The starting design is a 67-residue minibinder that lies against the helices of a Streptomyces tetratricopeptide repeat protein.

Target sequence: MSTGHSPQGSRPEPTVAPQTPAPCTPADDTTAAQQEATKSELLRLYWFIHVRLRQNHSSEGDWERLGRMTGRGEAAIELGRLDAARTEFERLREMAQQWSDHPEYRQAVEGQA

Starting design: QDEYYEFYMEISEVLRDGGKYTLEALKSLARFLRVVIRSVPPSSPVRRNLTNLRRTVLRRIKELEAA

Co-folded model of the target and the binder:
């Protein structure tokens, strides 16, 4: 408490917008890191399914479903609604399960990228 | 980082073959490319490549919708 213990002064680091009466912390580093990791998971899931649909000459309905889940997942991530994003990821994982024997399946579904 | 360039190369090769994607597949791909582009740092050189690729995909979608 001895190094400039003057709370009435501006706090230089912890608050991004000291002008507001109660500073909102719109996101901490953990939330931003969670968003980046969640985007990486979306990219891996999408690409695995995309290649499988292409190789199997899959129906337009399958492609539409993949696109909608991907779009909803990305939108949820951008809004910080990670529970909604997880719901779309479970739907993507359900779609990917038809290829659970594929050598890249575990990396796509359970990988950290 | 390098995986974004791999996406670009693989998608470019498929599109170069022409006509292999249906309309809904191209729409799905355009959505995916938006996610990829927004994940790439603005200074990364591959971002321009991905942006141009997405424009090509969108142009193909328009052609199929007009047919």

The binder's first helix sets F7, E10 and I11 against target W47, and the following loop reaches target H50, R54 and E60. Its second helix runs past target W63, Y46 and L43, ending near E74 and E78. All structures and binding outcomes described here are computed predictions, and none has been measured.

## Positions 22 and 24

The first candidate changes T to S at position 22 and E to A at position 24, and predicted affinity increases. Binder S22 hydrogen bonds to target E60, which threonine only rested against. A24 keeps its backbone hydrogen bond to E60 while removing a negative charge beside that acidic residue. Either change could be responsible, and both enter the working design.

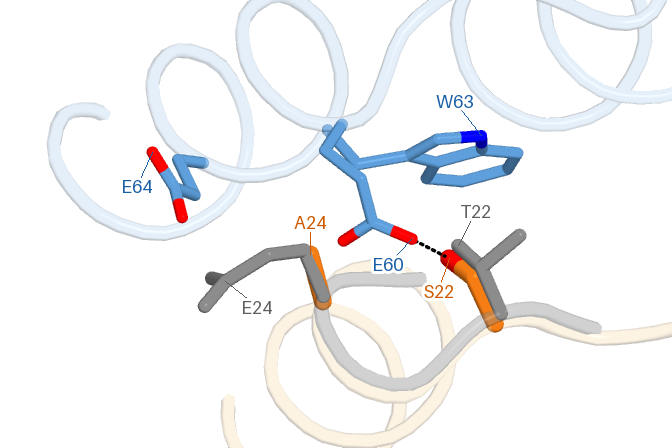
Substitutions at positions 22 and 24 near target E60, W63 and E64, with old side chains gray, new ones orange and target residues blue. The close-ups each come from a single predicted structure, whose polar contacts are dashed; the text counts only contacts that most of the models share.

## Position 29

Changing L to Y at position 29 is predicted to be very damaging. Tyrosine adds a hydrogen bond to target H50, but the backbone hydrogen bonds from binder position 29 to target Y46 and from binder A24 to target E60 disappear. The larger ring may push the helix out of place.

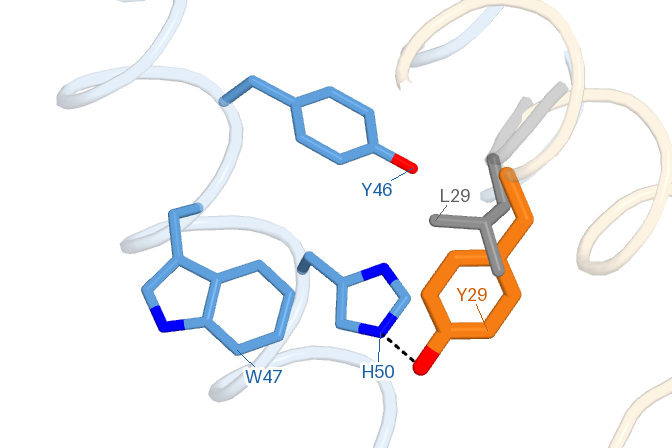
L to Y at position 29, with target Y46, W47 and H50.

## Position 38

Changing R to K at position 38 is predicted to be tolerated. In the working design, arginine forms a salt bridge with target E78, while lysine reaches both E74 and E78. Either positive side chain seems to suit this acidic patch, and R38 stays.

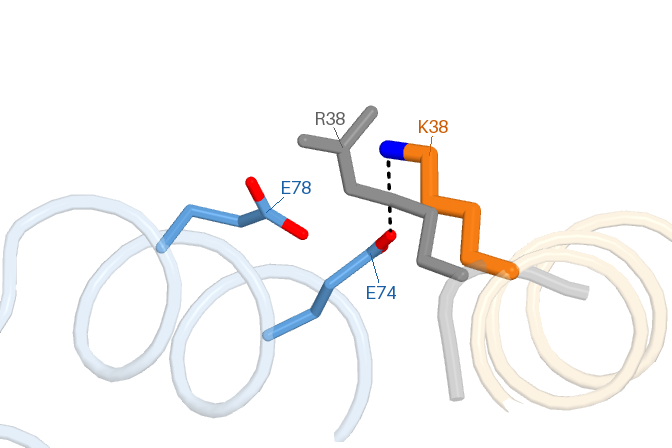
R to K at position 38, with target E74 and E78.

## Position 25

With A to L at position 25, the candidate scores level with the working design. Leucine keeps the contact with target W63 and also reaches H50, but binder Y21 and L29 lose their contacts with H50. The gain and losses may cancel, and leucine is not adopted.

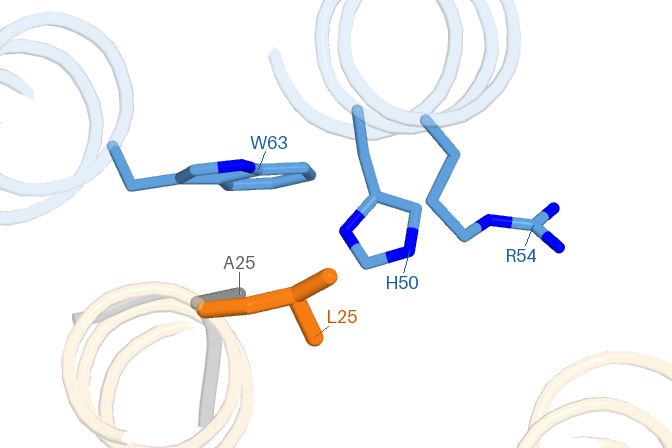
A to L at position 25, with target H50, R54 and W63.

## Positions 31 and 32

Combining R to H at position 31 with F to R at position 32 puts the candidate far behind in the prediction. It has no reliable modelled placement, so its contacts are unknown. In the working design, binder R31 lies against target G67 and G71, and F32 nestles among target L43, Y46 and W47. A charge in that hydrophobic site is a plausible cause, although the histidine may contribute.

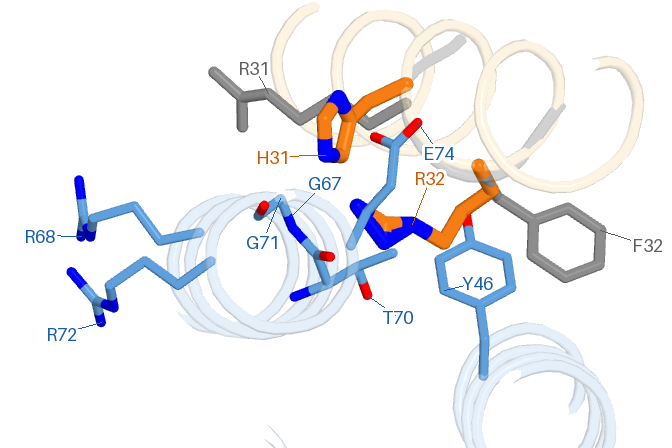
Substitutions at positions 31 and 32, overlaid on the earlier design's pose near target Y46, G67, T70 and G71.

## Positions 17 and 38

When D to R at position 17 accompanies R to K at position 38, predicted affinity decreases. Binder K38 again pairs with target E74 and E78. Since that substitution is neutral alone, suspicion falls on position 17. Neither residue at this loop position touches the target consistently, so the contacts leave the loss unexplained.

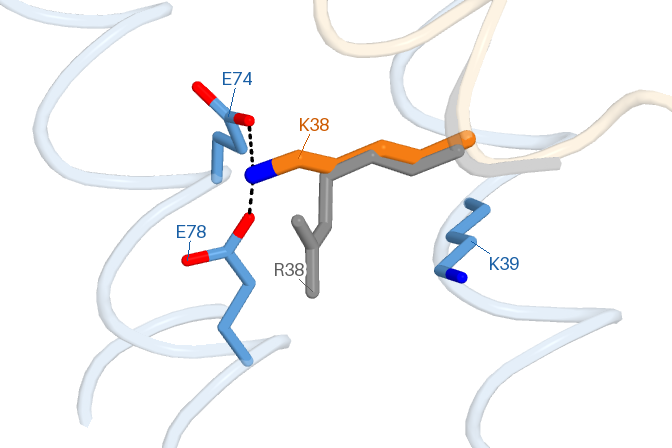
R to K at position 38, with target K39, E74 and E78.

## Positions 11 and 28

The candidate with I to V at position 11 and S to G at position 28 scores far below the working design. Valine still touches target W47, but glycine loses the hydrogen bonds serine makes to target Y46 and only grazes that residue. Glycine also tends to destabilize helices. Position 28 is the likelier cause, though neither substitution is tested alone.

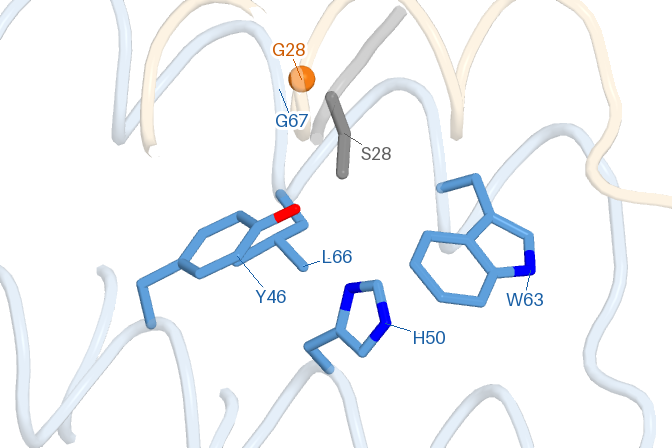
S to G at position 28, with target Y46, H50, W63 and G67.

## Positions 7 and 14

Changing F to S at position 7 and V to A at position 14 leaves the candidate behind in the prediction. Serine hardly reaches target W47, and alanine keeps valine's contact with target R54 but loses the one with W47. Both substitutions remove nonpolar surface from around the tryptophan, which probably accounts for the decline.

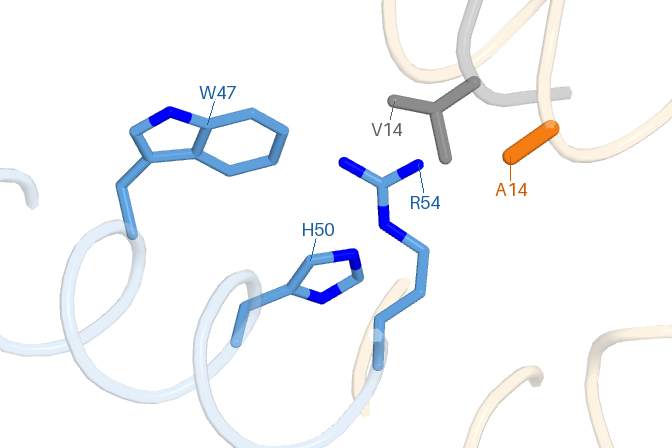
V to A at position 14, with target W47, H50 and R54.

## Positions 32 and 34

With F to W at position 32 and R to A at position 34, predicted affinity decreases sharply. Tryptophan touches the same target residues as phenylalanine, L43, Y46 and W47, although its bulk may fit them less well. Alanine gives up the salt bridge from binder R34 to target E74. The two effects cannot be separated here.

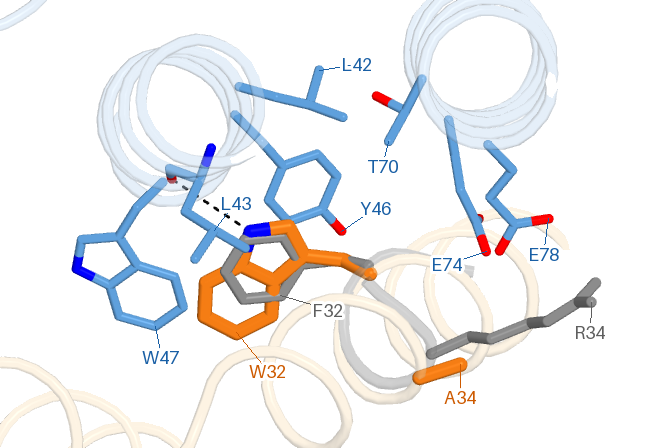
Substitutions at positions 32 and 34, with target L43, Y46, W47 and E74.

## Position 25 again

Changing A to H at position 25 is predicted to be advantageous. Histidine keeps the contact with target W63 and hydrogen bonds to target H50, while binder Y21 loses its contacts with H50 and R54. Leucine also displaces Y21 from H50 but brings no gain, which suggests that the new hydrogen bond makes the difference. H25 joins the working design.

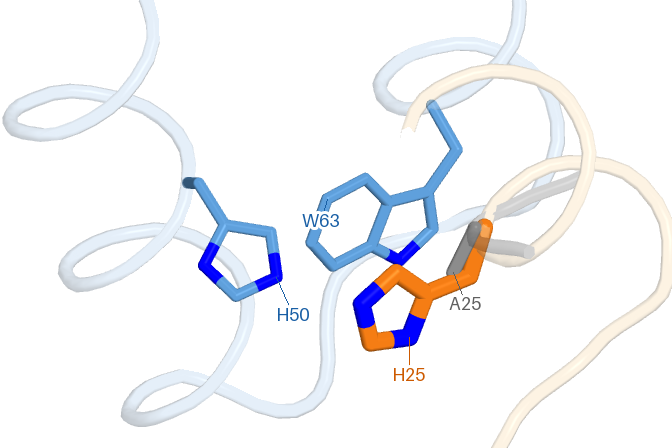
A to H at position 25, with target H50 and W63.

## Positions 20 and 25

A candidate combining K to E at position 20 with H to A at position 25 scores below the working design. The hydrogen bond from binder H25 to target H50 goes, and binder Y21 resumes that role. Position 20 has no lasting target contact with either residue. Undoing the previous gain could explain the result, leaving the effect of the charge reversal uncertain.

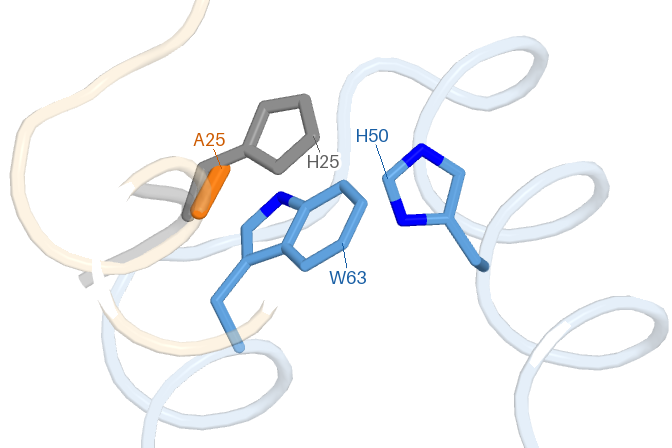
H to A at position 25, with target H50 and W63.

## Positions 7 and 12

The pairing of F to Q at position 7 and S to R at position 12 is predicted to be tolerated. Glutamine lies against target W47 as phenylalanine does, and binder Y4 gains a contact with target L43. Neither serine nor arginine at position 12 engages the target steadily. The working design is unchanged.

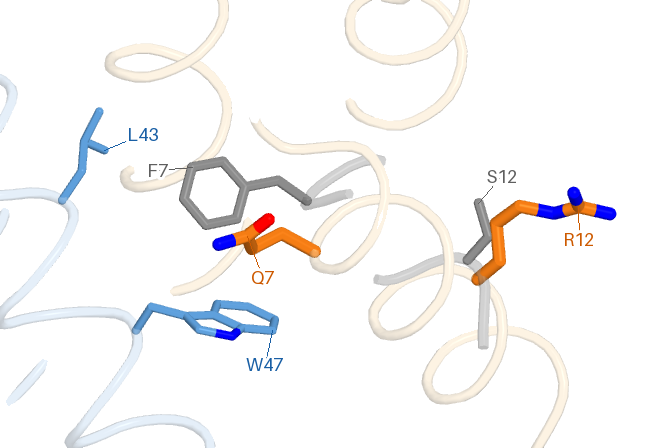
Substitutions at positions 7 and 12, with target L43 and W47.

## Position 7

On its own, F to Q at position 7 comes out behind in the prediction. Glutamine still touches target W47, but a polar amide is probably a poorer partner for tryptophan than an aromatic ring. The comparison suggests that binder R12 offsets this cost in the preceding candidate, by a route the contacts do not establish.

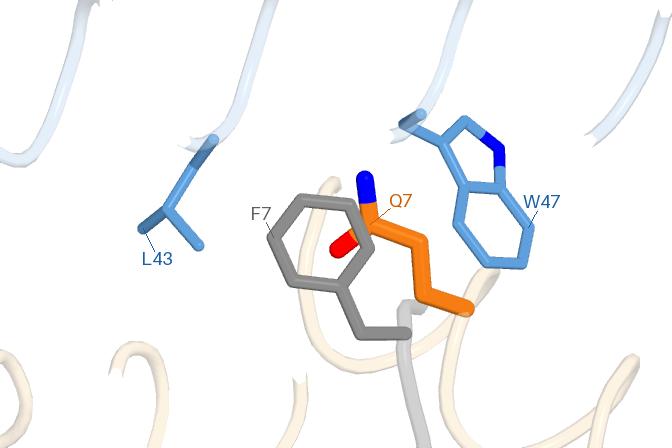
F to Q at position 7, with target L43 and W47.

## Position 10

Changing E to Y at position 10 is predicted to be severely damaging, and the candidate cannot be placed on the target with confidence. In the working design, binder E10 rests against target W47, near the positively charged R54. Tyrosine may be too bulky here, and it also removes a complementary charge.

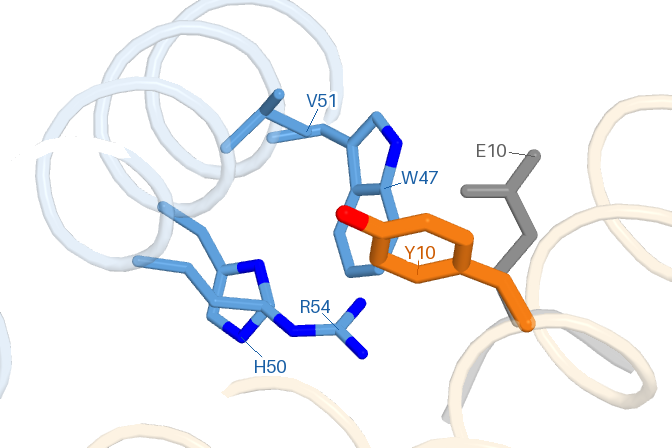
E to Y at position 10, overlaid on the earlier design's pose near target W47, H50, V51 and R54.

## Positions 29 and 32

With L to R at position 29 and F to Y at position 32, the candidate scores far below the working design. No dependable binding arrangement emerges. Binder L29 and F32 normally face the target's aromatic cluster of Y46, W47 and H50. Both replacements are larger and more polar, so either could disrupt the fit.

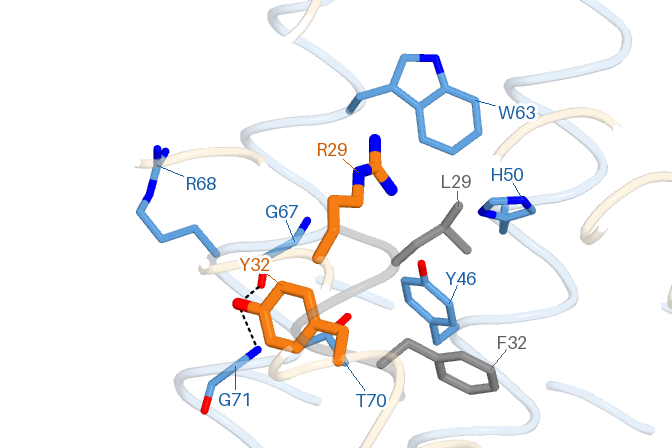
Substitutions at positions 29 and 32, with target Y46, H50 and W63.

## Positions 25 and 31

Combining H to A at position 25 with R to V at position 31 brings the candidate out ahead in the prediction. Valine rests on target T70, whereas arginine lies along G67 and G71. With alanine back at position 25, binder Y21 regains its contacts with target H50 and R54.

This candidate differs only at position 31 from the earlier working design that histidine improved upon, so the gain points to valine. Its compact nonpolar side chain may suit the threonine's methyl group. Both substitutions are carried forward.

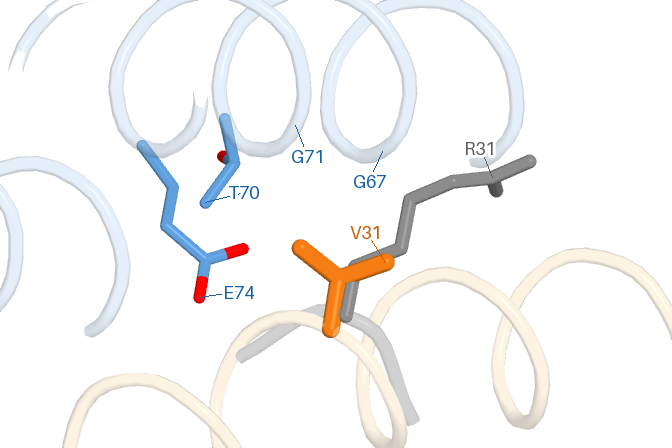
R to V at position 31, with target G67, T70, G71 and E74.

## The resulting design

That candidate is the best overall. It differs from the start by S22, A24 and V31, has a confidently modelled interface, and scores far above the starting design in predicted affinity.

Final design: QDEYYEFYMEISEVLRDGGKYSLAALKSLAVFLRVVIRSVPPSSPVRRNLTNLRRTVLRRIKELEAA

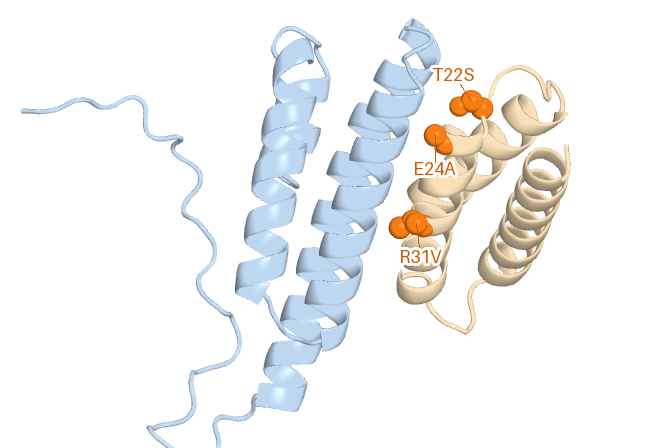
The final complex, with the target pale blue, the binder pale orange and side chains that differ from the start as orange spheres.

The predictions favor a close-fitting, largely nonpolar center. Binder F7, I11 and V14 cover target W47 and R54, while F32, V35 and V36 cover target L43 and its neighbors. Leucine suits binder position 29, and valine at position 31 suits target T70.

Around this center, the favored designs supply matched polar partners: binder S28 for target Y46, Y21 or H25 for target H50, and E10 for target R54. Near target E60 they carry the small, uncharged S22 and A24. Target E74 and E78 are met by binder R34 and either arginine or lysine at position 38.

The predictions argue against tyrosine at binder positions 10 and 29, and against trimming the side chains around target W47. Larger or more polar residues at position 32, glycine at 28 and alanine at 34 also look risky, although each appears only alongside another substitution.